How does a binder cover an oily surface with charges along its rim? This site poses that problem: a hydrophobic patch lies beside acidic and basic side chains and exposed loop backbone. The target is acyl-CoA dehydrogenase family member 11 from Anthozoa, possibly a single domain of it, and the binder is a helical miniprotein of 86 residues.

Target sequence: MDTSEVRAEHKFDRIALDKYLARHLRGYPSNSNENLVVRQYRHGQSNPTFYMRKGSQEFVMRKKPPGKLLRHAHQVEREFDFTEALHKVGFPVATPLHLCQDVSVVGTEFYIMEHVQV

Starting binder: MDKFKLREFFDLVDDGDPEELKKAFFAFLKIVVEFMKRNGIPSEEIKRVYFKLYEEYDGFDSDEIRDILYRQLKSLEKYIREKERQ

Co-folded model of the target and the binder:
Amino acid sequence: MDTSEVRAEHKFDRIALDKYLARHLRGYPSNSNENLVVRQYRHGQSNPTFYMRKGSQEFVMRKKPPGKLLRHAHQVEREFDFTEALHKVGFPVATPLHLCQDVSVVGTEFYIMEHVQV
Amino acid sequence: MDKFKLREFFDLVDDGDPEELKKAFFAFLKIVVEFMKRNGIPSEEIKRVYFKLYEEYDGFDSDEIRDILYRQLKSLEKYIREKERQ
Repeated sequence: MDTSEVRAEHKFDRIALDKYLARHLRGYPSNSNENLVVRQYRHGQSNPTFYMRKGSQEFVMRKKPPGKLLRHAHQVEREFDFTEALHKVGFPVATPLHLCQDVSVVGTEFYIMEHVQV
Repeated sequence: MDKFKLREFFDLVDDGDPEELKKAFFAFLKIVVEFMKRNGIPSEEIKRVYFKLYEEYDGFDSDEIRDILYRQLKSLEKYIREKERQ
């Protein structure tokens, strides 16, 4: 897996994210004994993309990069909607699990999808 | 979709300029339409899904198109490989 520590310019509040996912993501472990592991994929990505694991649950987060809101402010929503449309018709995609448009959680909008092992 | 056609797609996505990526994106939509037809999805639903995906194209820049296509082609490659093993 080609991942690294989260880049300094892409750091976010992991405690806030953990609490959010415990409330909103189905199947996410809610106990406090396991830490949320976060790694960042190294390259080849238009939006920052993170491998995440809590207990035995693995998933991927894609988030809008920090900084200016552009005319395309809903870019991650657009990606999520595109993937969701494919998933709904049974096209083989990583399952889209949750879209969060509350910027107070990690600073920008993000979505969660299943981690697909290769 | 056969192996040679999929390889052509990967080459285009990896090396394509914005116009080539636009062509690749619409070729991908054609694959999705063919998939839906093969799986018995009614024509009216196929049309609705196609236009939804088509409209979202305008909201993506070239780097996003490249990333989306790459991820979708990898998923499709895995699916085809798994079907061939069965």

Every structure and binding effect here is computed, not measured. Each variant is built on the best design so far, called the template, and compared with it. Substitutions are always in the binder.

## Variant 1: E64Q

Checked in silico, E64Q looks like an upgrade. In the binder's helix 4, E64 sits near a like charge, target E79. The neutral Q64 hydrogen-bonds to that acid and to the backbone of target Q75, and packs on target H74. Trading repulsion for hydrogen bonds probably explains the gain. This becomes the template.

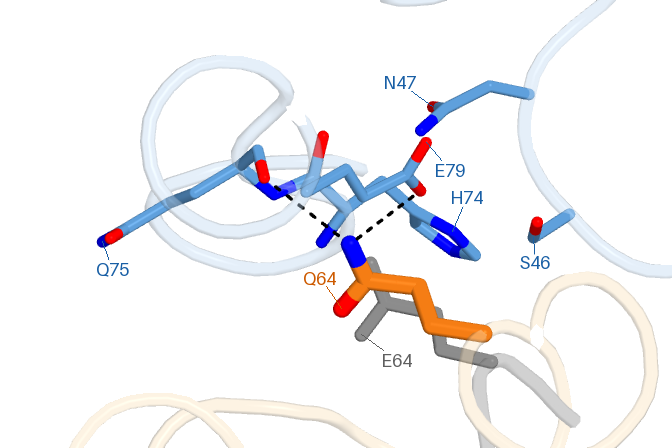
E64Q near target H74, Q75 and E79, with the old side chain gray, the new one orange and target residues blue. Here and below, any dashes link polar atoms that lie close in one sampled model; the text goes by what most predictions agree on, which may be fewer bonds.

## Variant 2: I68V, Y70R, R71M

Swap in I68V, Y70R and R71M, all in helix 4, and predicted binding strengthens. R71 hydrogen-bonds to target Y111 but lies close to the positive target R62. M71 gives up both the bond and the repulsion, and packs on target R62 and M113. V68 still touches target E79 and F82, while position 70 has no steady contact either way. Charge relief is a plausible cause, though no substitution is isolated. All three join the template.

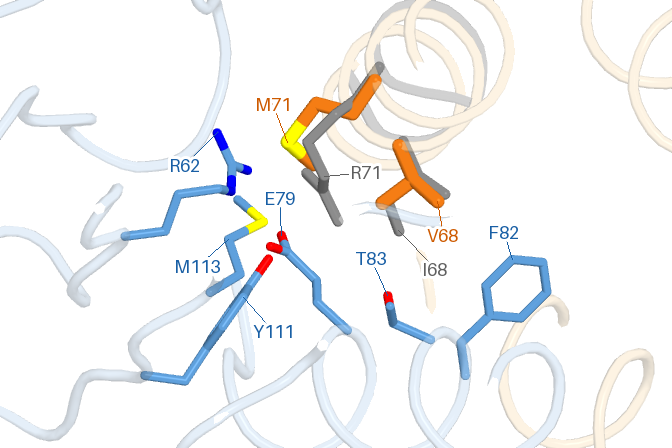
R71M and I68V with target R62, E79, F82, Y111 and M113.

## Variant 3: F28N, V49I, D61Y

The F28N, V49I, D61Y variant is predicted to bind more weakly than the template. From helix 2, F28 packs on target F82, L86 and F91, and the small, polar N28 loses them all. That loss probably outweighs the new packing of loop residue Y61 on target A73 and H74. In helix 3, I49 simply keeps the contact with target V89. The template stands.

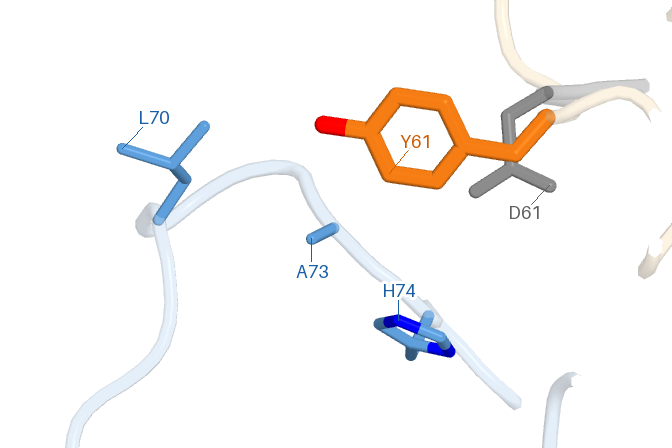
D61Y beside target L70, A73 and H74.

## Variant 4: I41H

In silico, I41H looks like a wash. This loop position packs on target V89 with either side chain. Histidine adds a hydrogen bond to that residue's backbone, but binder V49 loses its contact there, and the effects may cancel. The template keeps I41.

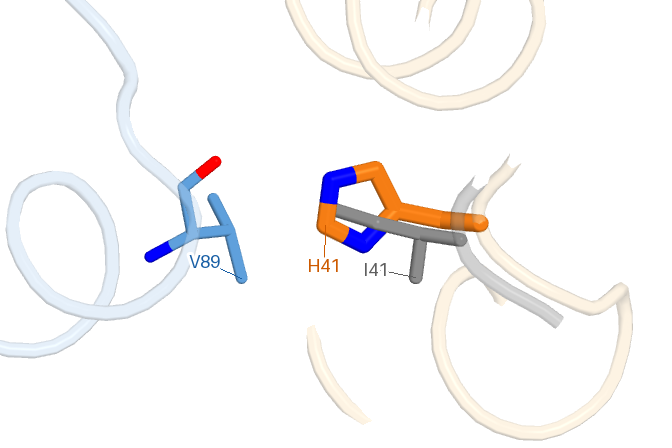
I41H beside target V89.

## Variant 5: E45M, V68A, E77Q

With E45M, V68A and E77Q, the binder is predicted to be far weaker. Alanine at 68 is too short to reach target E79 and F82 as valine does. M45 in helix 3 loses a marginal contact with target V89, and Q77 in helix 4 loosens its hold on target V118. A gap beside target F82 is the likeliest cause, although the three act together. None is kept.

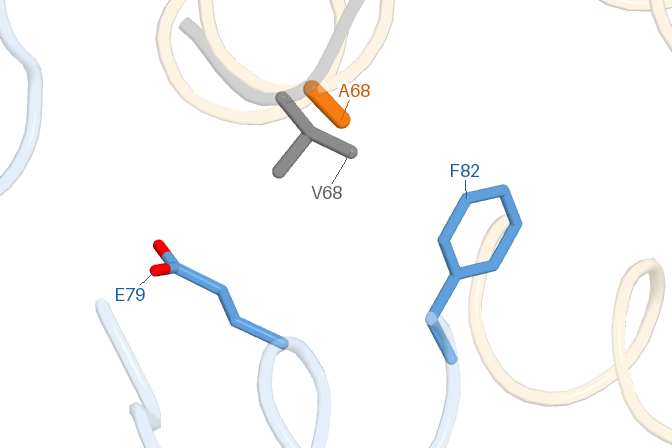
V68A with target E79 and F82.

## Variant 6: K78V

The K78V variant and the template are predicted to bind about equally. Both side chains pack on target V116 from helix 4, suggesting that this contact needs no charge. K78 stays.

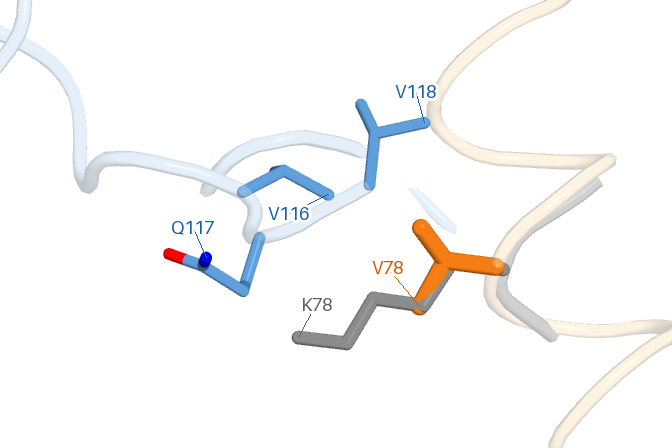
K78V near target V116, Q117 and V118.

## Variant 7: M36K

Computationally, M36K looks like a large downgrade. M36, in helix 2, packs on target V89. Lysine keeps that packing and adds a hydrogen bond to the same residue's backbone, so the contacts alone do not explain the loss. One inference is that stripping water from a charged group on this oily patch costs more than the bond repays. M36 stays.

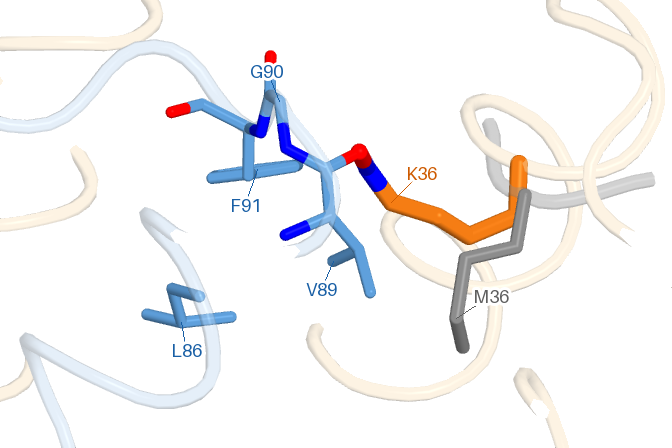
M36K among target L86, V89, G90 and F91.

## Variant 8: E56L

Swap in E56L and the binder is expected to bind much like the template. In helix 3, E56 forms a salt bridge with target R78 but also lies near the negative target D81. Leucine gives up attraction and repulsion together, packs on target R78, D81 and F82, and hydrogen-bonds to that arginine through its backbone. The trade appears even, and E56 stays.

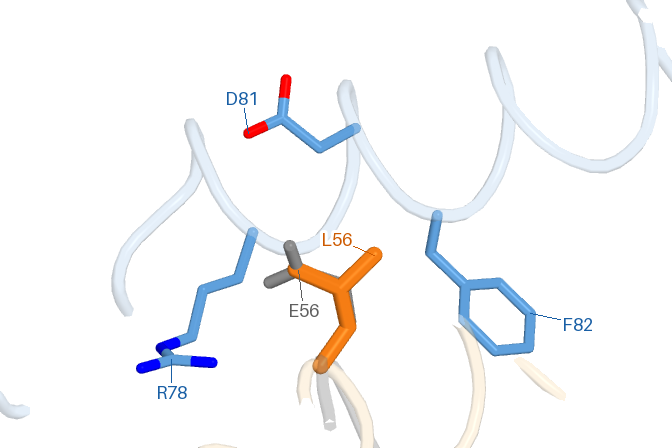
E56L with target R78, D81 and F82.

## Variant 9: F60M, D63A, S75V

Against the template, the F60M, D63A, S75V variant is predicted to bind more tightly. In helix 4, V75 trades serine's hydrogen bond to the backbone of target A94 for broader packing, on target P92, V93 and V116. Nearby, binder Q72 and K78 gain hydrogen bonds to the backbone of target P92 and Q117, respectively. Loop residue M60 still covers target R78, E79 and F82, and A63 still touches target Q45 and S46. Valine seems well suited to its nonpolar neighbors, but the credit belongs to the set, which becomes the template.

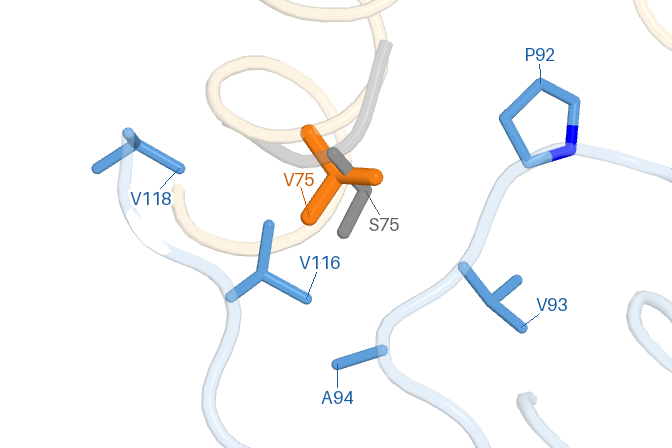
S75V with target P92, V93, A94, V116 and V118.

## Variant 10: D14E, K74L, Y79W

Modelled together, D14E, K74L and Y79W look neutral. Position 14, in helix 1, has no steady target contact. In helix 4, L74 keeps target V118 and adds target M1, while W79 packs on target P92 just as tyrosine does. Binder R70 also reaches target H43, yet these extra contacts bring no evident gain. The template stands.

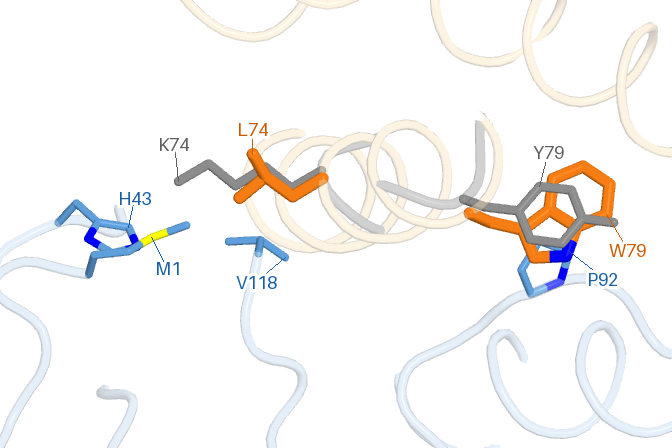
K74L and Y79W with target M1, H43, P92 and V118.

## Variant 11: I41H

Put I41H into the current template and predicted binding is about the same. Histidine again hydrogen-bonds to the backbone of target V89, and binder V49 again loses contact. The earlier trade seems to recur, and I41 stays.

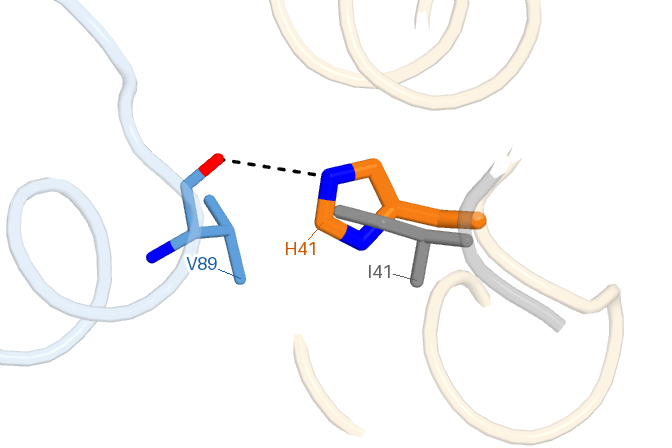
I41H next to target V89.

## Variant 12: Q72T, K74L, K78V

The Q72T, K74L, K78V variant roughly ties with the template in predicted binding. The shorter T72 only grazes target L86 and F91 and loses the hydrogen bond to target P92. V78 loses the bond to target Q117 and shifts to target V118, which L74 hardly reaches. These helix 4 contacts appear dispensable, but the variant is not adopted.

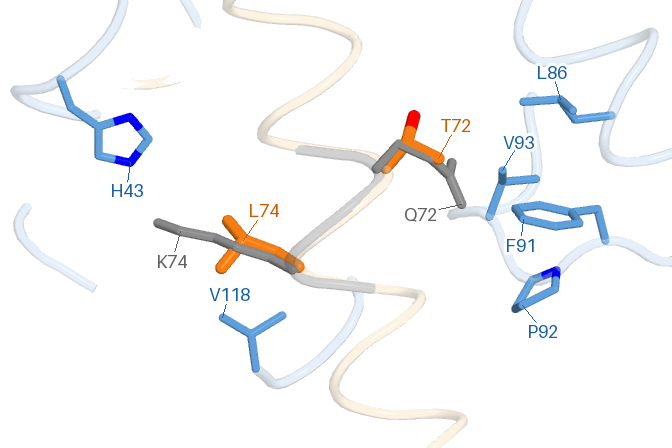
Q72T and K74L near target L86, F91, P92, V93 and V118.

## Variant 13: I41L, E55T, Y79F

Checked in silico, I41L, E55T and Y79F make little difference. L41 still packs on target V89 and F79 on target P92, as conservative substitutions often do. In helix 3, T55 loses only a faint contact with target R78. The template stands.

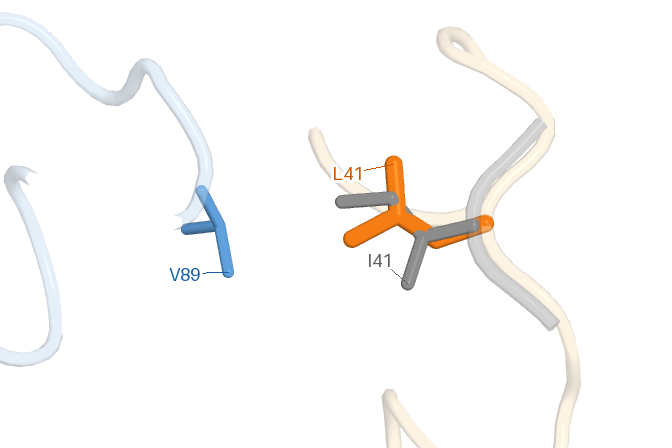
I41L beside target V89.

## Variant 14: Y54V

With Y54V, the binder is expected to match the template. Neither side chain at this helix 3 position steadily touches the target, which probably explains the indifference. Y54 stays.

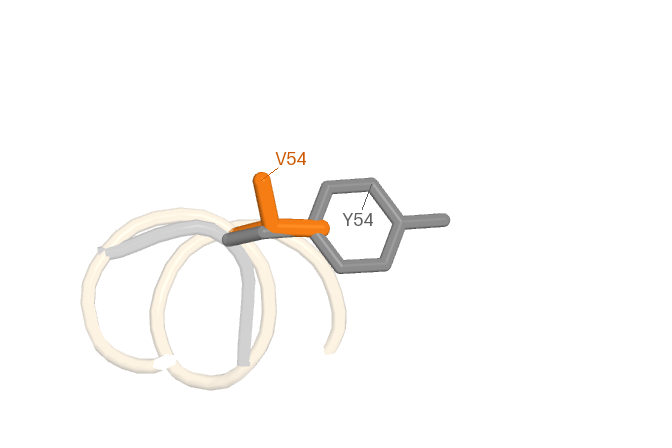
Y54V, with no target residue close enough to be drawn.

## Variant 15: K3L, D61P, K78A

The K3L, D61P, K78A variant is predicted to bind about as well as the template. P61 loses aspartate's hydrogen bonds to target H74, and A78 loses the bond to target Q117 and the packing on target V116. Position 3, in helix 1, has no steady contact. Exposed hydrogen bonds may be worth little because water can replace them. The template stands.

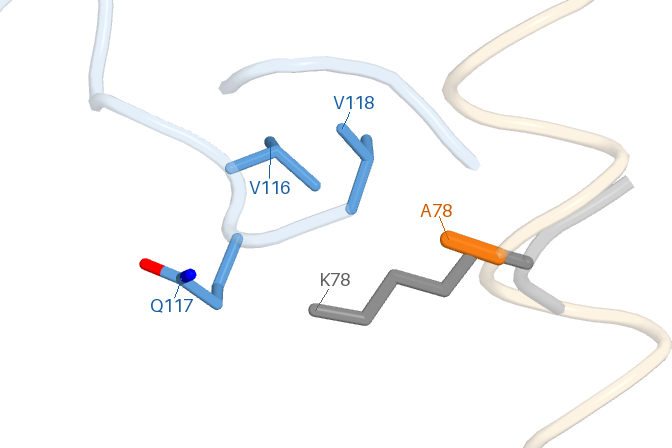
K78A near target V116, Q117 and V118.

## Variant 16: F28M, E56M, Q64E

In silico, F28M, E56M and Q64E together look like a downgrade. M28, though hydrophobic, loses target F82, L86 and F91, as asparagine did. M56 packs on target E79 and F82 but forfeits the salt bridge. E64 drops its hydrogen bonds to target Q75 and E79 and meets target S46 and H72 instead. Earlier variants point to positions 28 and 64 as likely causes, without separating them. None is kept.

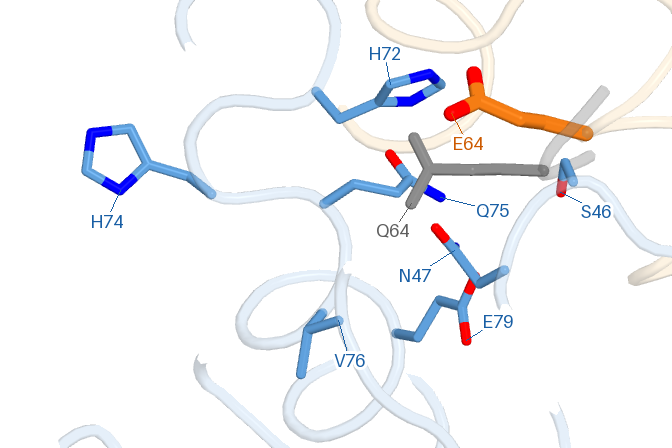
Q64E among target S46, H72, H74, Q75 and E79.

## Variant 17: E56L, D61G, Q72S

Swap in E56L, D61G and Q72S, and predicted binding hardly moves. L56 again replaces the salt bridge with packing, G61 lets go of target H74, and S72 loses the hydrogen bond to target P92. This supports the view that these polar contacts are optional. The template stands.

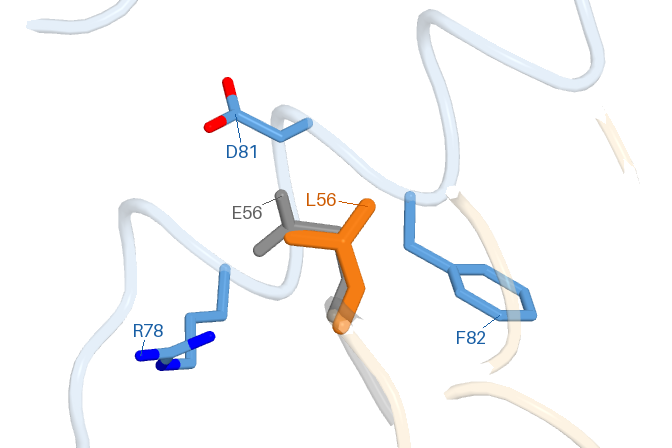
E56L beside target R78, D81 and F82.

## Variant 18: E55S

The E55S variant and the template are predicted to bind alike. Either side chain only brushes target R78, so there is probably little to lose. E55 stays.

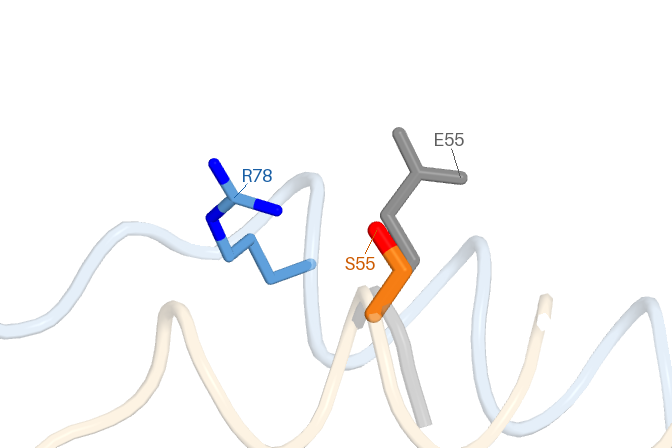
E55S near target R78.

## What this target wants

The best design is variant 9, carrying F60M, D63A, E64Q, I68V, Y70R, R71M and S75V. It has a confidently modelled interface and is predicted to bind far better than the start.

Final binder: MDKFKLREFFDLVDDGDPEELKKAFFAFLKIVVEFMKRNGIPSEEIKRVYFKLYEEYDGMDSAQIRDVLRMQLKVLEKYIREKERQ

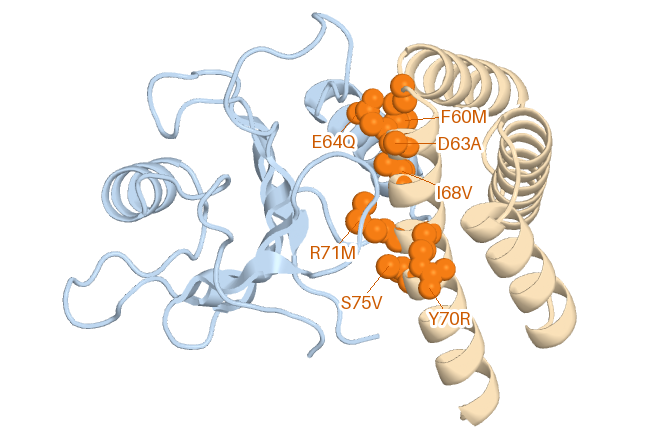
The final complex, with the target pale blue, the binder pale orange and side chains that differ from the start as orange spheres.

The predictions favor nonpolar coverage of target F82, L86, V89 and F91, which binder F25, F28, V32, M36, L53 and V68 supply. They favor uncharged methionine at 36 and, on evidence from combined substitutions, an aromatic ring at 28, more bulk than alanine at 68, and valine at 75 against target P92, V93 and V116.

Near the target's charges, they favor neutral partners: Q64 beside target E79 and, less certainly, M71 beside target R62. Binder D67 keeps a salt bridge to that arginine, though its importance is untested. Positions 41, 55, 56, 61, 72, 74, 78 and 79 appear tolerant.

The things to avoid, by these predictions, are like charges facing each other, lysine at 36 on the oily patch, and side chains that leave target F82 and its neighbors uncovered, even when an extra contact comes in exchange.